An arginine in a loop of the target lay in the midst of this binding site, offering both a charged tip for hydrogen bonds and a long aliphatic stem for packing. The target was a nucleic acid-binding protein from Curtobacterium, or possibly one domain of it.

Target sequence: MALHWFPDNSLICNFAAVDELDLLRASLHGAGRVVEAVAFEIERSTAHVPNLARLDLHDWFGPAIEFRDVVDQLQIEAVRTARFGGGDEKPLEHLGESQTLHLLRTRAEFAGSVWMSEDGGSLRVAGRMGIVTRDTRAVLEELVAFGEVTAQRAYTIAVAIEQADRPILRMPTSSRDLS

Starting minibinder, 94 residues: MSIREKIAELIDEVLKLFDELKEPQFQAFKAMLKEAAKSGSDRELIFYAISFKSDLHIFGMDASEENKEIVEKAIDVLKELIDAVKEDGEEEED

That arginine, target Arg134, faced the binder's third helix, which supplied most of the interface, including salt bridges to target Arg124 and Glu141. The second helix rested against target Gly127 and Val132. Residues below belong to the binder unless marked as the target's. All structures and binding changes were computed, and none was checked by experiment.

## Phe29Trp and Met61His

The first mutant, Phe29Trp with Met61His, was predicted to be severely damaging relative to the starting baseline. Phe29, on helix 2, had packed against target Val132, whereas tryptophan found no lasting partner, perhaps because its larger ring fitted poorly. Position 61, on helix 3, had no stable contact as either residue. Elsewhere, Lys53 came close to the like charge of target Arg170.

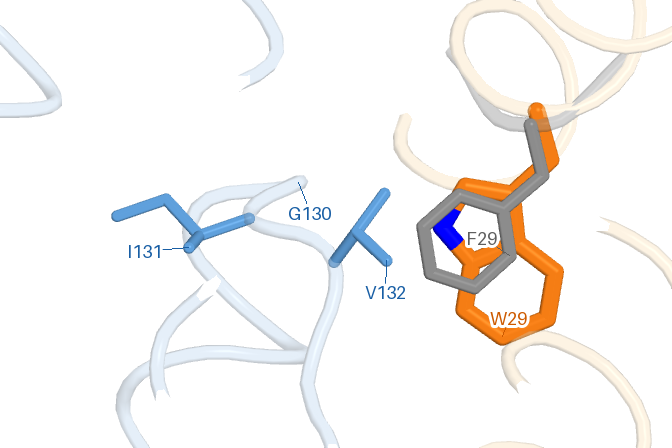
Phe29Trp beside target Gly130, Ile131 and Val132, with the old side chain gray, the new one orange and target residues blue. Each close-up shows one of several predicted models, with close polar atoms joined by dashes; some don't hold up in repeat predictions, and the text doesn't count them.

## Phe47Tyr and Ser51Asn

With Phe47Tyr and Ser51Asn, both on helix 3, the modelled interaction got much weaker. Target Arg134 lost its hydrogen bonds to the Phe47 backbone and to Ser51. Tyrosine lay against target Glu142 instead, and asparagine against target Val132. Both swaps added bulk, which may have crowded the arginine's loop.

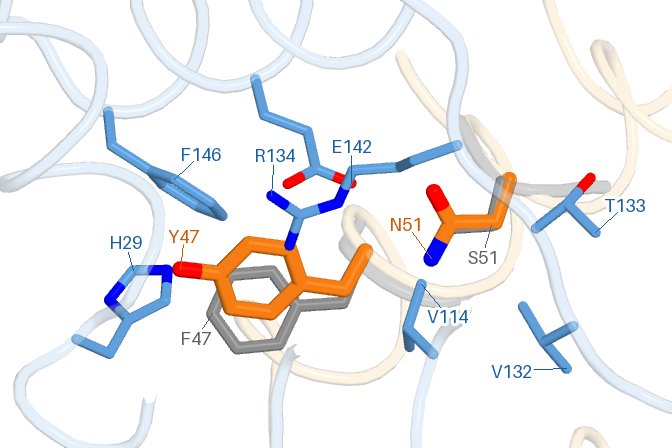
Phe47Tyr and Ser51Asn with target Val132, Arg134, Glu142 and Phe146.

## Ile50Glu and Ile58Leu

Pairing Ile50Glu with Ile58Leu on helix 3 was predicted to be highly damaging. Ile50 had nestled against target Ala138, Glu141 and Glu142, and glutamate held none of them, plausibly repelled by the two acids. Leu58 kept target Leu123 but let go of target Arg124. The salt bridge from Lys53 to target Glu141 also disappeared.

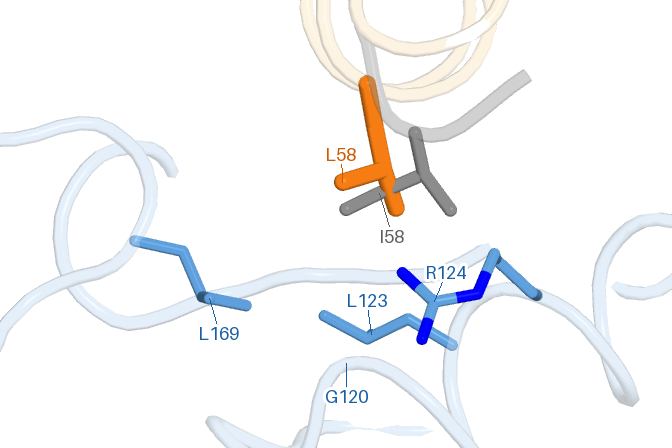
Ile58Leu among target Gly120, Leu123, Arg124 and Leu169.

## Ile46Met and Ser54Tyr

The modelled interaction became far weaker with Ile46Met and Ser54Tyr. On helix 3 of the baseline, Ile46 leaned on target Phe146 and Ser54 hydrogen-bonded to target Asp135. The mutant could not be placed reliably on the target, so its contacts were unknown. Tyrosine may have been too large for the serine's space.

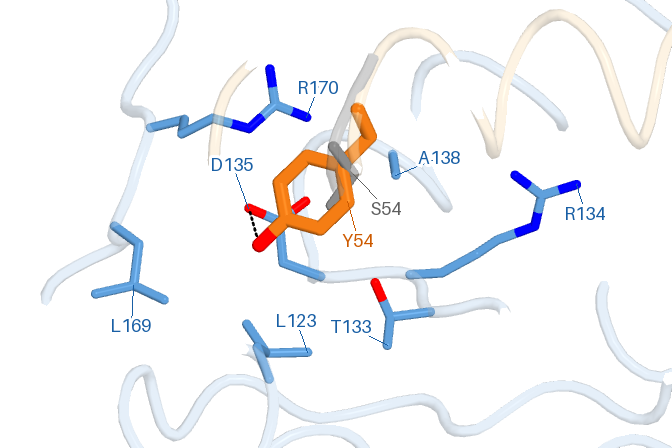
Ser54Tyr with target Thr133, Arg134, Asp135 and Arg170.

## Gln25Ala and Ile50Leu

Gln25Ala together with Ile50Leu was predicted to be damaging. On helix 2, position 25 traded target Gly127 for target Arg128, while Phe29 slid from target Val132 to target Gly130. Leu50 retained only target Glu142 from isoleucine's partners, suggesting that shape mattered here as well as hydrophobicity.

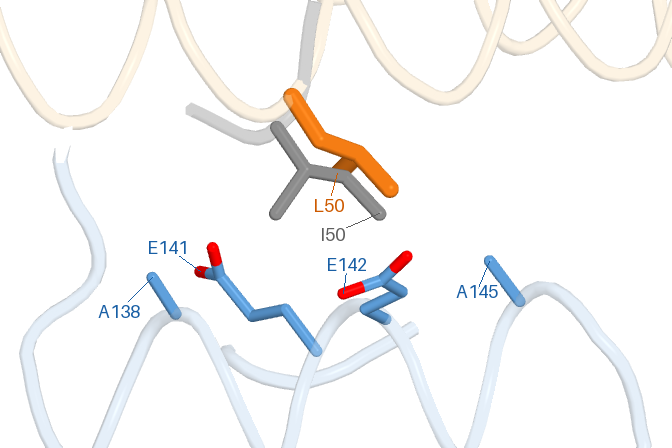
Ile50Leu facing target Ala138, Glu141, Glu142 and Ala145.

## Ile50His and Asp55Ala

A much weaker modelled interaction followed from Ile50His and Asp55Ala. Histidine touched and hydrogen-bonded to target Glu141, but isoleucine's broader packing was gone, as was the Lys53 salt bridge. Further along helix 3, alanine could not replace the hydrogen bonds from Asp55 to the backbone and side chain of target Thr133. Either swap could have been responsible.

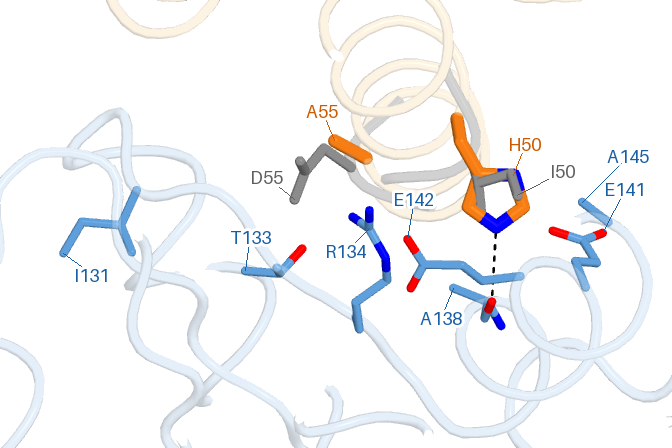
Ile50His and Asp55Ala with target Thr133, Ala138, Glu141 and Glu142.

## Arg43His and Lys53Glu

The mutant carrying Arg43His and Lys53Glu on helix 3 was predicted to be very damaging. Histidine still rested on target Phe146, as arginine had. At position 53, however, a salt bridge to target Glu141 became a close meeting of two negative charges. That repulsion was the likelier cause, although neither swap was tried alone.

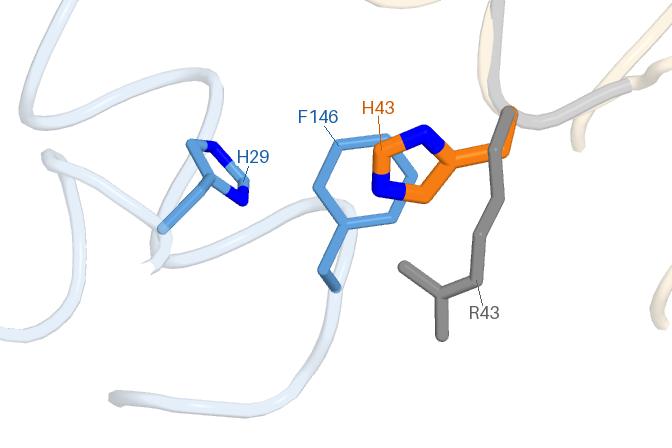
Arg43His next to target His29 and Phe146.

## Ser51Thr and His57Glu

Ser51Thr and His57Glu made the modelled interaction weaker. Threonine preserved the hydrogen bond to target Arg134 and added packing on target Val132. Glu57, on helix 3, kept histidine's contact with target Arg170 and formed a salt bridge to it, while Ser54 gained a hydrogen bond there too. These seemingly favorable contacts did not explain the result.

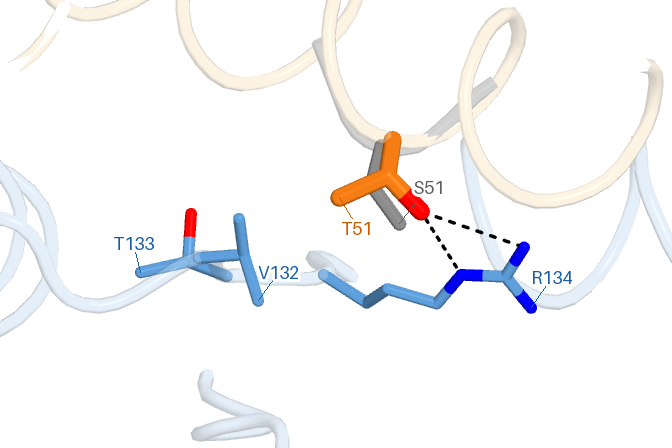
Ser51Thr beside target Val132, Thr133 and Arg134.

## Phe47Leu and Phe52Ala

Phe47Leu with Phe52Ala was predicted to be tolerated, about level with the baseline, which stayed in place. Leu47 lacked the backbone hydrogen bond to target Arg134 but packed against target Trp5, His29, Glu142 and Phe146, possibly in compensation. Phe52, also on helix 3, had only grazed target Val132, so alanine gave up little direct contact.

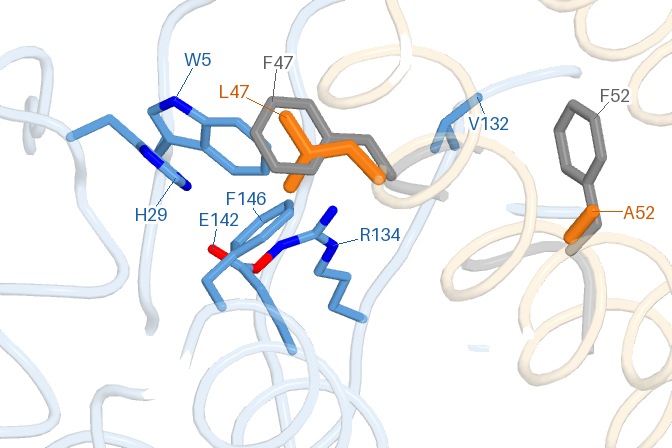
Phe47Leu and Phe52Ala with target Trp5, His29, Val132, Arg134, Glu142 and Phe146.

## Ala28Val and Asp55Asn

With Ala28Val and Asp55Asn, the modelled interaction got stronger, and this mutant became the baseline. On helix 2, valine settled on target Gly130, which alanine had scarcely reached. Asn55 kept the hydrogen bonds to target Thr133 and added one to the backbone of target Ile131, probably because an amide can donate a hydrogen where a carboxylate cannot. Phe29 also spread onto target Gly130 and Ile131. The gain could not be assigned to either swap alone.

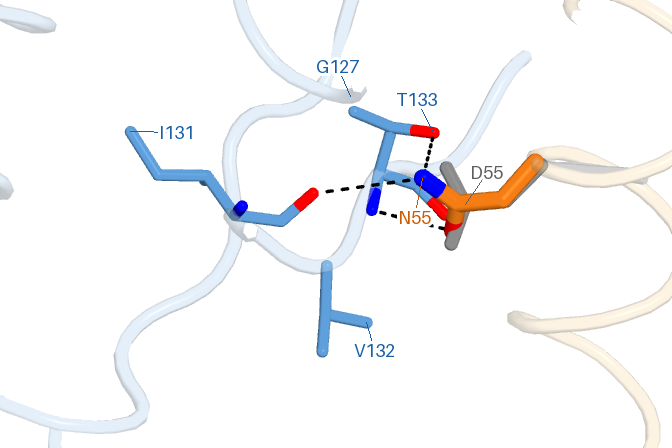
Asp55Asn alongside target Gly127, Ile131, Val132 and Thr133.

## Phe29Met and Glu44Ala

Against the new baseline, Phe29Met and Glu44Ala were predicted to be damaging. Flexible methionine failed to hold the ring's contacts with target Gly130, Ile131 and Val132, and Val28 came off target Gly130. On helix 3, trimming Glu44 removed its contact with target Met1. Lost packing at either site could have accounted for the decline.

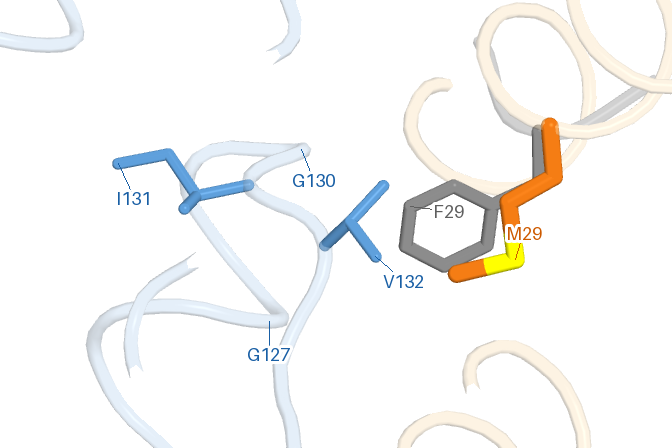
Phe29Met near target Gly127, Gly130, Ile131 and Val132.

## Phe29Leu and Tyr48Glu

Combining Phe29Leu and Tyr48Glu left the modelled interaction far weaker. Leucine merely brushed target Val132, where phenylalanine had covered target Gly130 through Val132. Tyr48, on helix 3, had lightly touched target Met1 and Val132, and glutamate engaged neither. A charge beside those nonpolar residues may have compounded the loss of the ring at position 29.

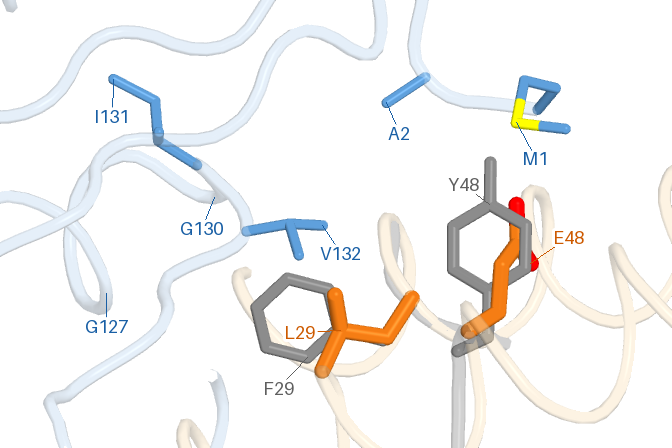
Phe29Leu and Tyr48Glu with target Met1, Gly130, Ile131 and Val132.

## Ser51Asn and Asp62Glu

Ser51Asn plus Asp62Glu was predicted to be severely damaging. Asn51 still hydrogen-bonded to target Arg134 and packed against both it and target Val132. Glu62, on helix 3, kept the salt bridge to target Arg124 and added another to target Arg128. Although Phe47 lost its backbone bond to target Arg134, the contacts explained so large a drop poorly. Both mutants containing Asn51 fared badly, which cast suspicion on that swap.

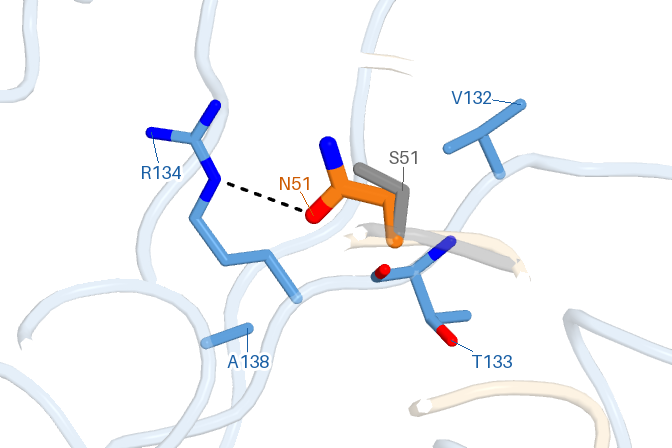
Ser51Asn among target Val132, Thr133, Arg134 and Ala138.

## Ser54Gly and Val71Ala

Ser54Gly with Val71Ala was predicted to be advantageous, and both swaps joined the baseline. Ser54 had by then only skimmed target Thr133, Arg134, Asp135, Ala138 and Arg170, and glycine retained a faint contact with the last. Position 71, on helix 4, had no steady partner on the target before or after.

Gln25 gained packing and a hydrogen bond at target Arg128, while Phe29 moved from target Ile131 and Val132 toward target Gly127, and Val28 left target Gly130. Removing the serine side chain may have let the binder settle differently, though an indirect effect of Ala71 remained possible.

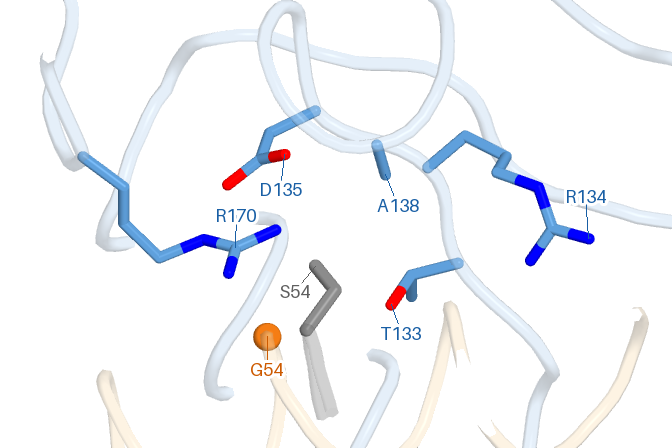
Ser54Gly facing target Thr133, Arg134, Asp135, Ala138 and Arg170.

## Ser51Val and Lys86Leu

The modelled interaction was essentially unchanged by Ser51Val and Lys86Leu, and neither was kept. Ser51 hydrogen-bonded to target Thr133 in this baseline, whereas valine packed on target Arg134. The binder shifted, returning Phe29 to target Val132 and bonding Asn55 to the backbone of target Thr133, which may have offset the lost serine bonds. Position 86, on helix 4, remained at the fringe near target Ala145.

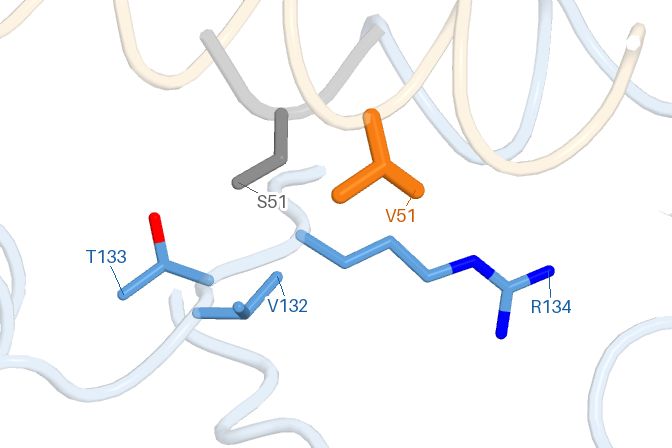
Ser51Val next to target Val132, Thr133 and Arg134.

## Phe29Leu and Asp62Asn

Phe29Leu alongside Asp62Asn was predicted to be damaging. Phenylalanine's packing on target Gly127 and Gly130 gave way to glancing contacts with target Gly130 and Val132. Neutral Asn62 could not sustain the salt bridge to target Arg124, and Gln25 lost its bond to the backbone of target Arg128. Both the missing ring and the missing charge plausibly contributed.

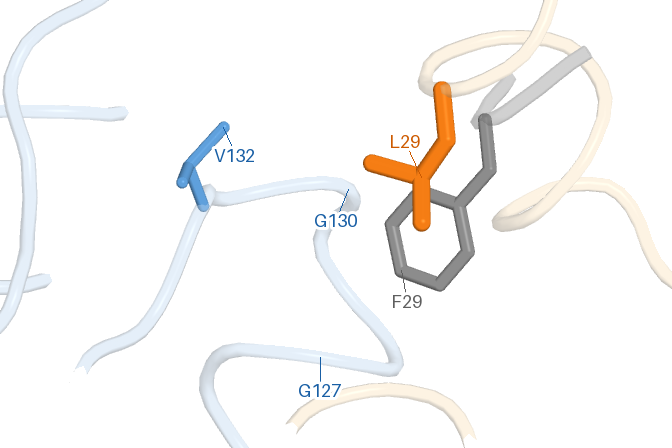
Phe29Leu beside target Gly127, Gly130 and Val132.

## The resulting design and the target's preferences

The best design carried Ala28Val, Ser54Gly, Asp55Asn and Val71Ala. Its modelled interaction was far stronger than that of the start, and its interface was predicted with confidence.

Final sequence: MSIREKIAELIDEVLKLFDELKEPQFQVFKAMLKEAAKSGSDRELIFYAISFKGNLHIFGMDASEENKEIAEKAIDVLKELIDAVKEDGEEEED

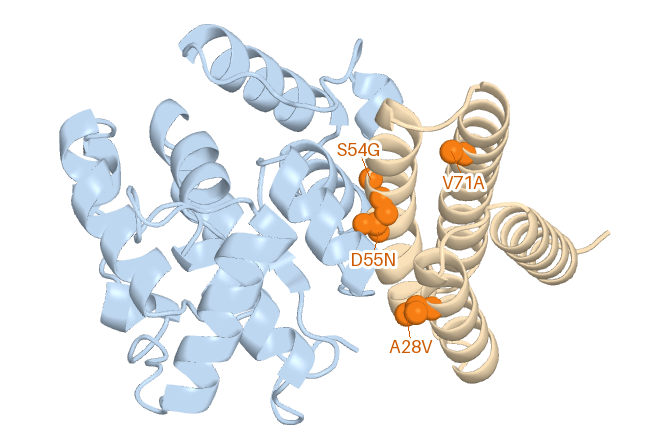
The whole final complex, with the target pale blue, the binder pale orange and side chains that differ from the start as orange spheres.

The predictions favored a helix laid across the target's Val132 to Arg134 loop, with nonpolar packing flanked by complementary charges. Phe47 sat among target Trp5, Val114, Val132 and Arg134, although leucine was tolerated in one mutant. Ile50 covered target Ala138, Glu141 and Glu142, Ile58 met target Leu123 and Arg124, and Arg43 and Ile46 leaned on target Phe146. The preferred charges were positive at position 53, opposite target Glu141, and negative at 62, opposite target Arg124.

Close to the loop, the models favored compact residues: serine at 51, with valine tolerated in the Gly54 background, glycine at 54, and a hydrogen-bonding asparagine at 55. On helix 2, they preferred phenylalanine at 29, whose flat ring lay against target Gly127 and Gly130, supported by Gln25 and Met32.

Because every mutant held two swaps, these preferences for single positions were inferences. Within that limit, the predictions argued against replacing Phe29 or Ile50, against asparagine or threonine at 51, against tyrosine at 47 or 54, and against acidic side chains at 48, 50 or 53.